Designing a minibinder against an SIS domain-containing protein

The target was an SIS domain-containing protein from the PVC group of bacteria.

Target sequence: MAGGSNVILPAGGRHVTASGDTASRFVAGYFAKIRALMEGVDPNSIARAMGMLEEAWRNDCQVFVIGNGGSAATASHWACDLNKGTARPDRPRLRVISLTDNVAHFSAIANDYGYEHVFTEQLRNLLHPGDLLVGISASGNSPNVVQAFQFAREQGARTLAVVGFTGGTLAETADCVVHFSSHEYGPVEDMQLMINHLITDWFRSVVMAAPVGDACQPAP

Starting binder sequence: GFTAEFVAQVEGQIEFIREAVAEWKEDPDDELARRGIARRAGRWLRRVEDHPRLAARLRELLAQL

Predicted starting complex, target first:
Amino acid sequence: MAGGSNVILPAGGRHVTASGDTASRFVAGYFAKIRALMEGVDPNSIARAMGMLEEAWRNDCQVFVIGNGGSAATASHWACDLNKGTARPDRPRLRVISLTDNVAHFSAIANDYGYEHVFTEQLRNLLHPGDLLVGISASGNSPNVVQAFQFAREQGARTLAVVGFTGGTLAETADCVVHFSSHEYGPVEDMQLMINHLITDWFRSVVMAAPVGDACQPAP
Amino acid sequence: GFTAEFVAQVEGQIEFIREAVAEWKEDPDDELARRGIARRAGRWLRRVEDHPRLAARLRELLAQL
Repeated sequence: MAGGSNVILPAGGRHVTASGDTASRFVAGYFAKIRALMEGVDPNSIARAMGMLEEAWRNDCQVFVIGNGGSAATASHWACDLNKGTARPDRPRLRVISLTDNVAHFSAIANDYGYEHVFTEQLRNLLHPGDLLVGISASGNSPNVVQAFQFAREQGARTLAVVGFTGGTLAETADCVVHFSSHEYGPVEDMQLMINHLITDWFRSVVMAAPVGDACQPAP
Repeated sequence: GFTAEFVAQVEGQIEFIREAVAEWKEDPDDELARRGIARRAGRWLRRVEDHPRLAARLRELLAQL
């Protein structure tokens, strides 16, 4: 029983029960993990990632996003937000393509060639020099992502890896790495999606909002 | 025809392209930038080829590449 009624409750007392206090502490612990990842990530790595996306946009290049499982859903979400959430009728569009959305093509490659080829084979049809490949991989070691990054580099594309854990092979080889140092999938995946919203908001609020036609004319 | 709203949209796009051409001229060996400008200007030119003023501006920008 909490002490007293109305406005008088046991002050300073924390009740520990197997279910109530354990659950509350688990929630607090999870939020602490999220805060630690937000505080621990290098903000300059995120700024470099933002710059790579802006460069692709300015040069009319494509941006491909790949990942497995939950990271495949995250890749699809990145494409949705970056294409739709940043659009303005008087500015060029971002051209973001998730390679996790065409189940028929994806499954045919996996079935006929092997799962390690599911992104590289799609890139053979689409990738041009100067394009950007974004890999979302908690481990940084997913073979199909690693293979796709190697292929992209060979084709003159840039690579951006958003990774967790130790960063894996992608952290050693990508042109830009955003690394959330945690061995837990949940918190890492939360950050991988948060970055999508952060970058989308930056494009919408800053890049696309810049004045159109603001030209300093040279003296006659 | 072209609505006033669509024309204003295209004028914003043309100003973006004009700024990109000016920036490219500071580093004209940047082939990636040049090709991006050409693709973007070409797509808009095709959409507005029947609008003499907008088409002329786009053709002028393409000619600078």

Nothing here was measured in a laboratory; every structure and every effect on binding is a computational prediction.

The first candidate made the changes Q13Y/L32I. In the binder's first helix, Q13 hydrogen-bonded to the backbone of target P89 and R91 and lay against D90. In the second helix, L32 touched target N59, C61 and G130. Predicted binding was weaker, and both changes were dropped. The binder could not be placed reliably, so we can only guess that a bulky tyrosine failed to reproduce glutamine's bonds to the target loop.

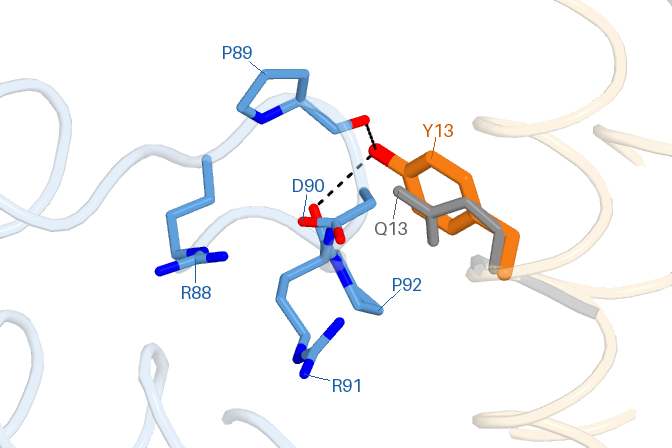
Q13Y beside target residues R88 to P92, with the old side chain in gray, the new one in orange and the target's residues in blue. Dashes in these pictures mark polar contacts in a single prediction; some don't hold up in repeat predictions, and the text doesn't count them.

Next came E15D/R40N. Binder E15 only grazed target V212, whereas R40, in the second helix, hydrogen-bonded to the backbone of target W57 and R58, touched P92 and formed a salt bridge with D60. The pair was predicted to weaken binding and was set aside. No dependable structure emerged, but short, neutral asparagine would plausibly lack arginine's reach as well as its charge.

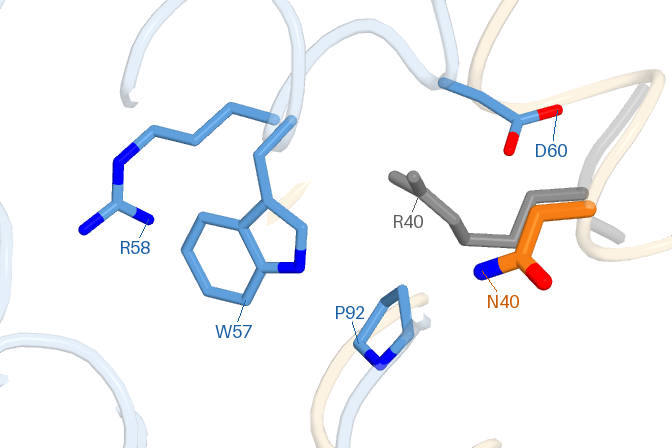
R40N with target W57, R58, D60 and P92.

Q9P/Q13R/E15K/F16Y altered a stretch of the first helix. Besides Q13 and E15, it replaced Q9, which hydrogen-bonded to the backbone of target P89, and F16, which rested against target W57, R58 and P92. Predicted affinity fell sharply, and the starting design stayed. The binder's position was uncertain, and no single change can be blamed. Proline may have disturbed the helix, and the added positive charges may have been unwelcome near target R91.

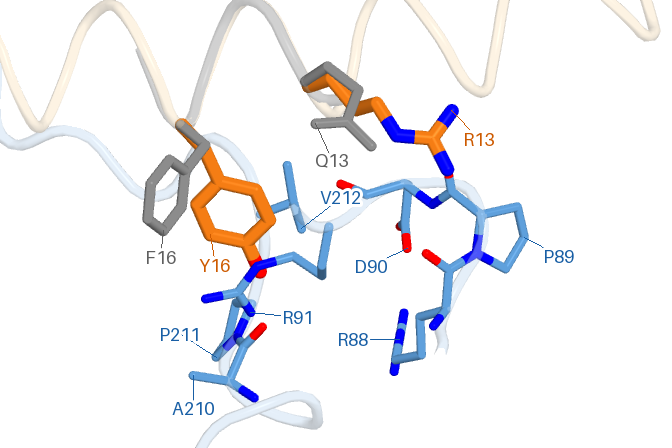
Q13R and F16Y, laid onto the earlier design's pose, near target R88 to R91 and A210 to V212.

Q13D/E49P again replaced the glutamine that held the target's P89 and R91 backbone, along with a binder loop residue that had no lasting target contact. The modelled interaction got much weaker, and neither change was kept. With no trustworthy structure, the reason is conjecture: aspartate is shorter, cannot donate a hydrogen bond when charged, and would sit near the target's negative D90.

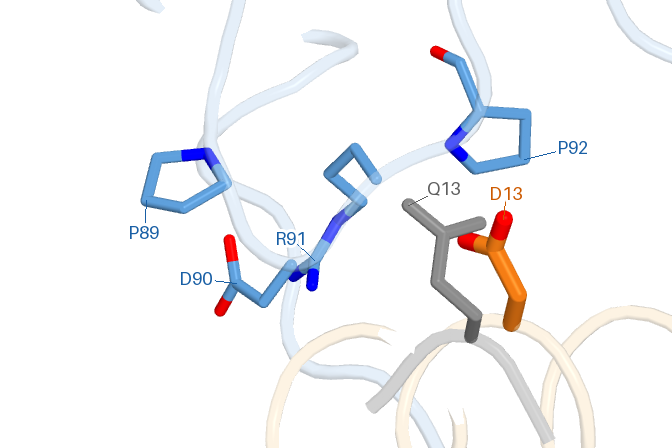
Q13D with target P89, D90, R91 and P92.

In E19V/L32I, the binder gave up a first-helix glutamate that brushed target G213 and the leucine beside target N59, C61 and G130. Predicted binding was stronger, and this became the best design so far. V19 settled against G213, while I32 kept N59 and G130 but lost C61. A small nonpolar side chain probably suited the surface at G213 better than a charged one, though the two effects cannot be separated. The result also suggested that tyrosine had been the trouble in the first candidate.

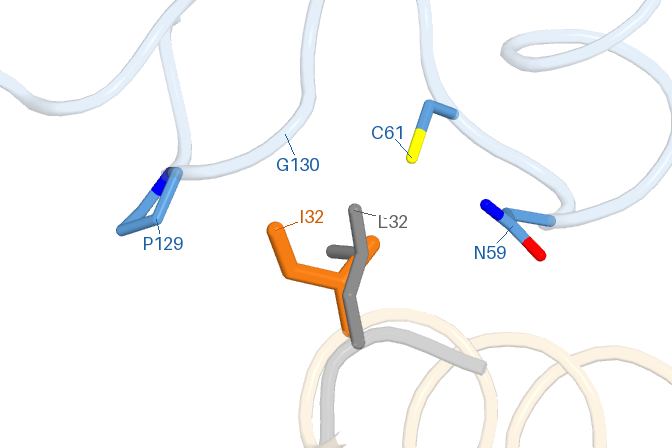
L32I with target N59, C61, P129 and G130.

On that background came Q9N/E23Y. Binder Q9 now simply leaned on target P89, and E23, farther along the first helix, made no consistent contact. Predicted affinity rose, and both changes were carried forward. N9 still touched P89. Y23 hydrogen-bonded to the backbone of target G213 and spread over C216, Q217 and P218. Binder F16 also gained target V212 and C216, and V19 gained C216. The long aromatic side chain likely extended the interface and helped seat the helix against the target's C-terminal segment.

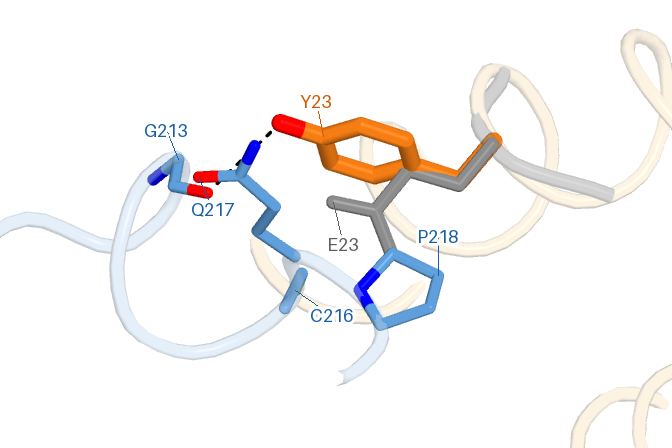
E23Y with target G213, C216, Q217 and P218.

The next candidate was Q13S/F16V/V19A/R43Q. Binder Q13 still held the target loop, F16 touched target W57, P92, V212, A215 and C216, and V19 touched V212 and C216. R43, in the second helix, formed a salt bridge with target D60, although it lay near the positive R95. These changes were predicted to weaken binding greatly and were discarded. The complex could not be modelled with confidence. Shrinking three contact residues while removing a salt bridge probably took away too much.

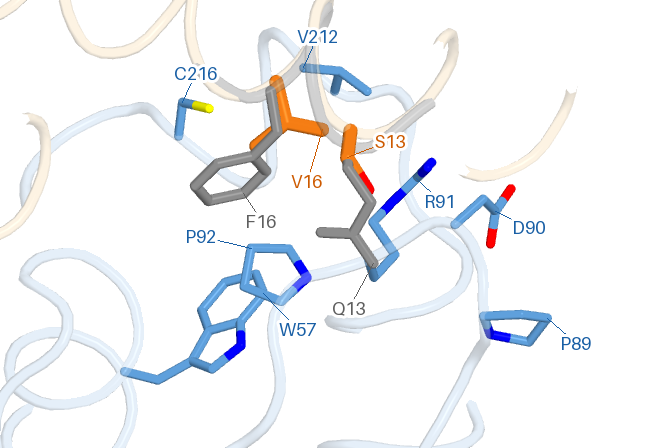
F16V and Q13S, laid onto the earlier design's pose, with target W57, P89 to P92, V212 and C216.

Q13N/R43P shortened the glutamine bonded to the target's P89 and R91 backbone and replaced the arginine paired with target D60. Predicted binding was far weaker, so the best design so far stood. The binder's placement was again unclear. Asparagine keeps the amide but may not reach the loop, while proline removes the charge and could bend the second helix.

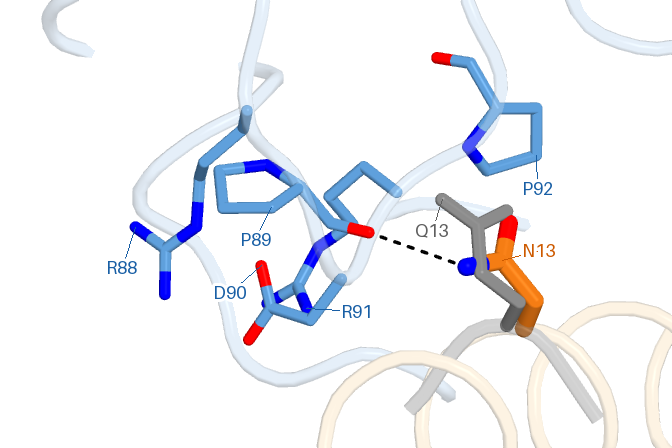
Q13N beside target R88 to P92.

With N9R/G12Q, two first-helix residues grew longer. N9 had rested on target P89, and G12 had only skimmed D90. The modelled interaction got weaker, and the pair was not retained. R9 still touched P89, Q12 lay against D90, and binder Y23 lost its hydrogen bond to target G213. These contacts do not clearly explain the decline.

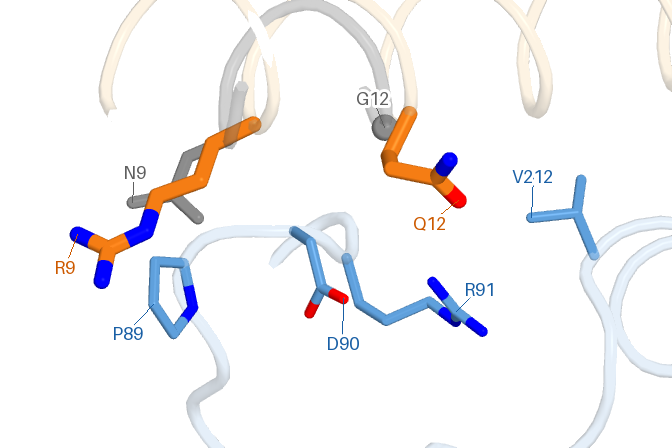
N9R and G12Q with target P89, D90, R91 and V212.

G12Q/Q13H/A20L/D30N followed. Binder G12 was scarcely in contact with target D90, Q13 bonded to the backbone of P89 and R91, A20 grazed C216, and D30, in a binder loop, had no stable contact. This combination was predicted to strengthen binding and became the best design so far.

Q12 lay against target D90 and hydrogen-bonded to R91. H13 kept the bond to the P89 backbone, though not to that of R91, and touched D90, R91 and P92. L20 met C216, N9 gained D90, and N30 stayed clear of the target. Binder R39 was no longer near the like charge of target R95. The likely benefit was fuller coverage of both the loop and C216, but no single change can take the credit. Y23 again lost its bond to G213, so that bond seemed dispensable.

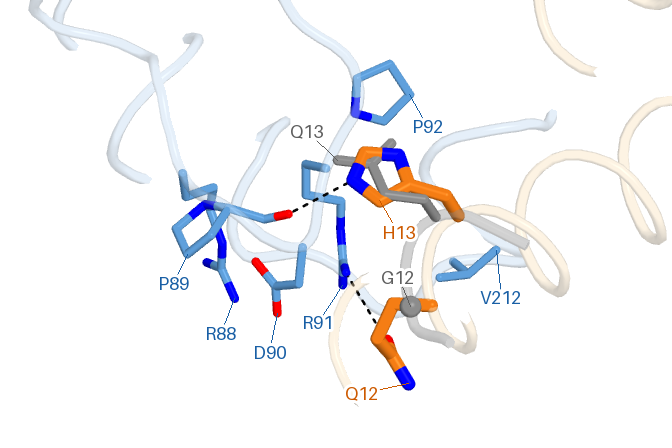
Q13H and G12Q with target R88 to P92 and V212.

H13Y/Y23E then replaced the histidine bonded to target P89 and the tyrosine covering target C216, Q217 and P218. Predicted affinity dropped steeply, and the candidate was rejected. Y13 touched R91 and P92 but lost D90 and the backbone bond. E23 traded the tyrosine's contacts for a salt bridge with target R58. Binder Q12 lost its bond to R91, F16 lost V212, V19 lost C216, and R39 came near target R95 again. A new salt bridge apparently could not offset loosening along the helix.

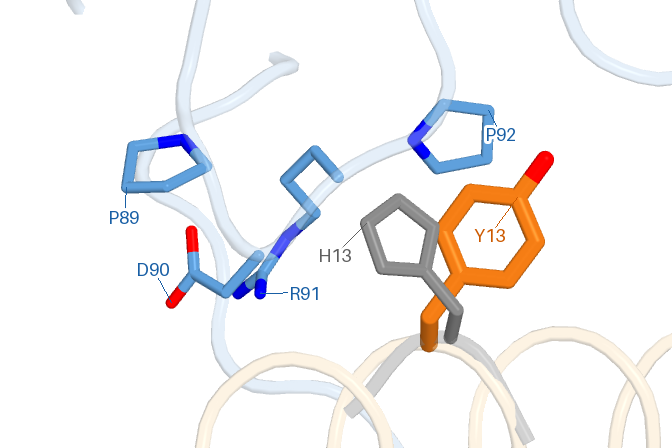
H13Y with target P89, D90, R91 and P92.

A33Q/R43W concerned the second helix, where A33 lightly touched target N59 and R43 paired with target D60. Binding was predicted to be much weaker, and both changes were abandoned. No reliable arrangement was found. Tryptophan cannot supply the salt bridge, and either larger side chain may have crowded the interface.

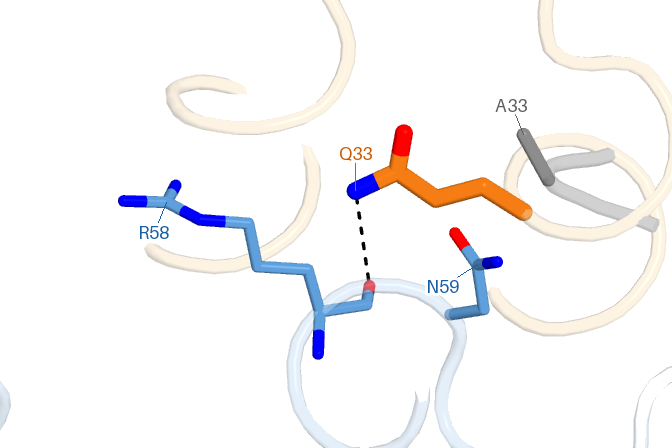
A33Q with target R58 and N59.

In H13Y/F16V, the binder's histidine at the P89 loop was exchanged together with the phenylalanine touching target W57, P92, V212 and C216. The modelled interaction weakened greatly, leaving the best design so far in place. Y13 again lacked the P89 bond, and V16 kept its other partners but lost W57. Binder Q12 lost its bond to target R91, and V19 lost C216. Tyrosine probably fitted the loop poorly, and valine seemed too short to span the site.

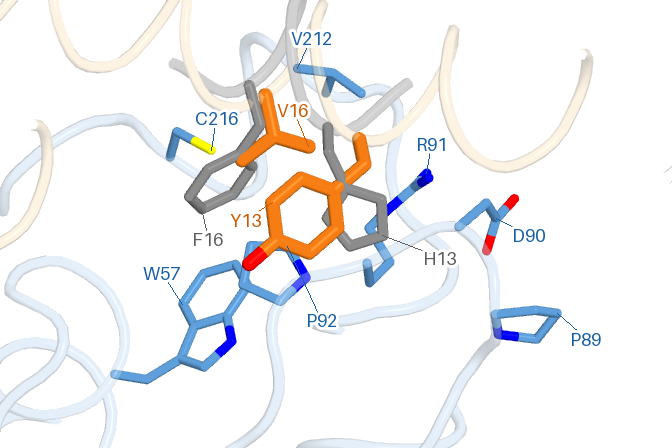
F16V and H13Y with target W57, P89 to P92, V212 and C216.

F16Y/R40K was chemically conservative. Binder F16 sat among target W57, P92, V212 and C216, while R40 bonded to the backbone of W57 and R58 and touched D60 and P92. Predicted binding was much weaker, and neither change survived. The structure was too uncertain to show why. The added hydroxyl may not suit that largely nonpolar site, and lysine keeps the charge without arginine's broad hydrogen-bonding group.

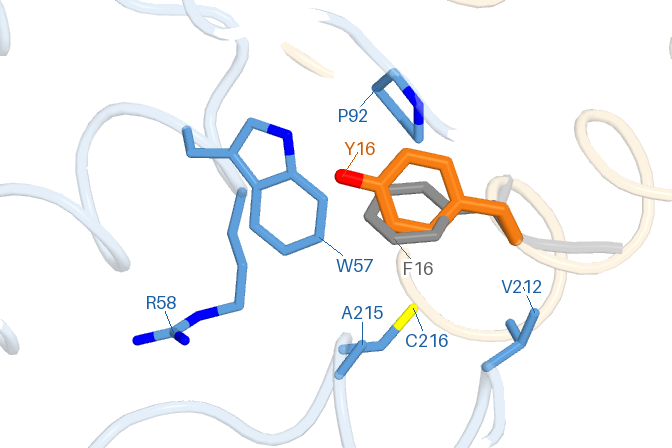
F16Y, laid onto the earlier design's pose, with target W57, R58, P92, V212, A215 and C216.

H13E/L20Q exchanged the histidine bonded to target P89 and the leucine resting on target C216. Predicted affinity fell a long way, and the changes were dropped. E13 still touched D90, R91 and P92 but bonded to the backbone of R91 instead of P89, and binder Q12 lost its bond to R91. Q20 kept C216 and bonded to the backbone of target R58, while F16 gained A215. The contacts alone hardly explain so large a loss, but a negative charge beside D90 and a polar group replacing leucine may both have been costly.

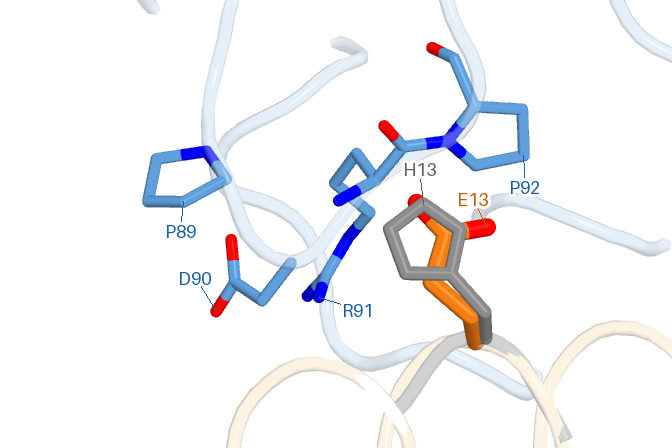
H13E with target P89, D90, R91 and P92.

The best design overall was therefore the tenth candidate, carrying Q9N/G12Q/Q13H/E19V/A20L/E23Y/D30N/L32I relative to the start. Its predicted binding was far stronger than the starting design's, and its interface was modelled with confidence.

Final binder sequence: GFTAEFVANVEQHIEFIRVLVAYWKEDPDNEIARRGIARRAGRWLRRVEDHPRLAARLRELLAQL

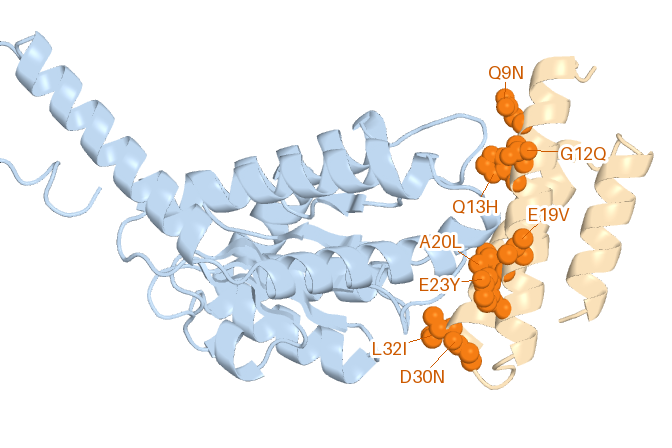
The final complex, with the target in pale blue, the binder in pale orange and side chains that differ from the start as orange spheres.

Because changes always came in combination, the lessons for individual positions are inferences. At the target's P89 to P92 loop, the predictions favored histidine or glutamine at binder position 13, both able to bond to the P89 backbone, with N9 and Q12 alongside. Toward the target's C-terminal segment, they favored phenylalanine at 16, bridging W57, P92, V212 and C216, then nonpolar residues at 19 and 20 and tyrosine at 23. On the second helix, I32 covered target N59, P129 and G130, and the favored designs all kept arginines at 39, 40 and 43 around target D60. R39 was never varied.

The predictions argued against tyrosine, charged or shorter side chains at 13, valine or tyrosine at 16, glutamine at 20, a return to glutamate at 23, replacing R40 or R43, and proline within either contacting helix.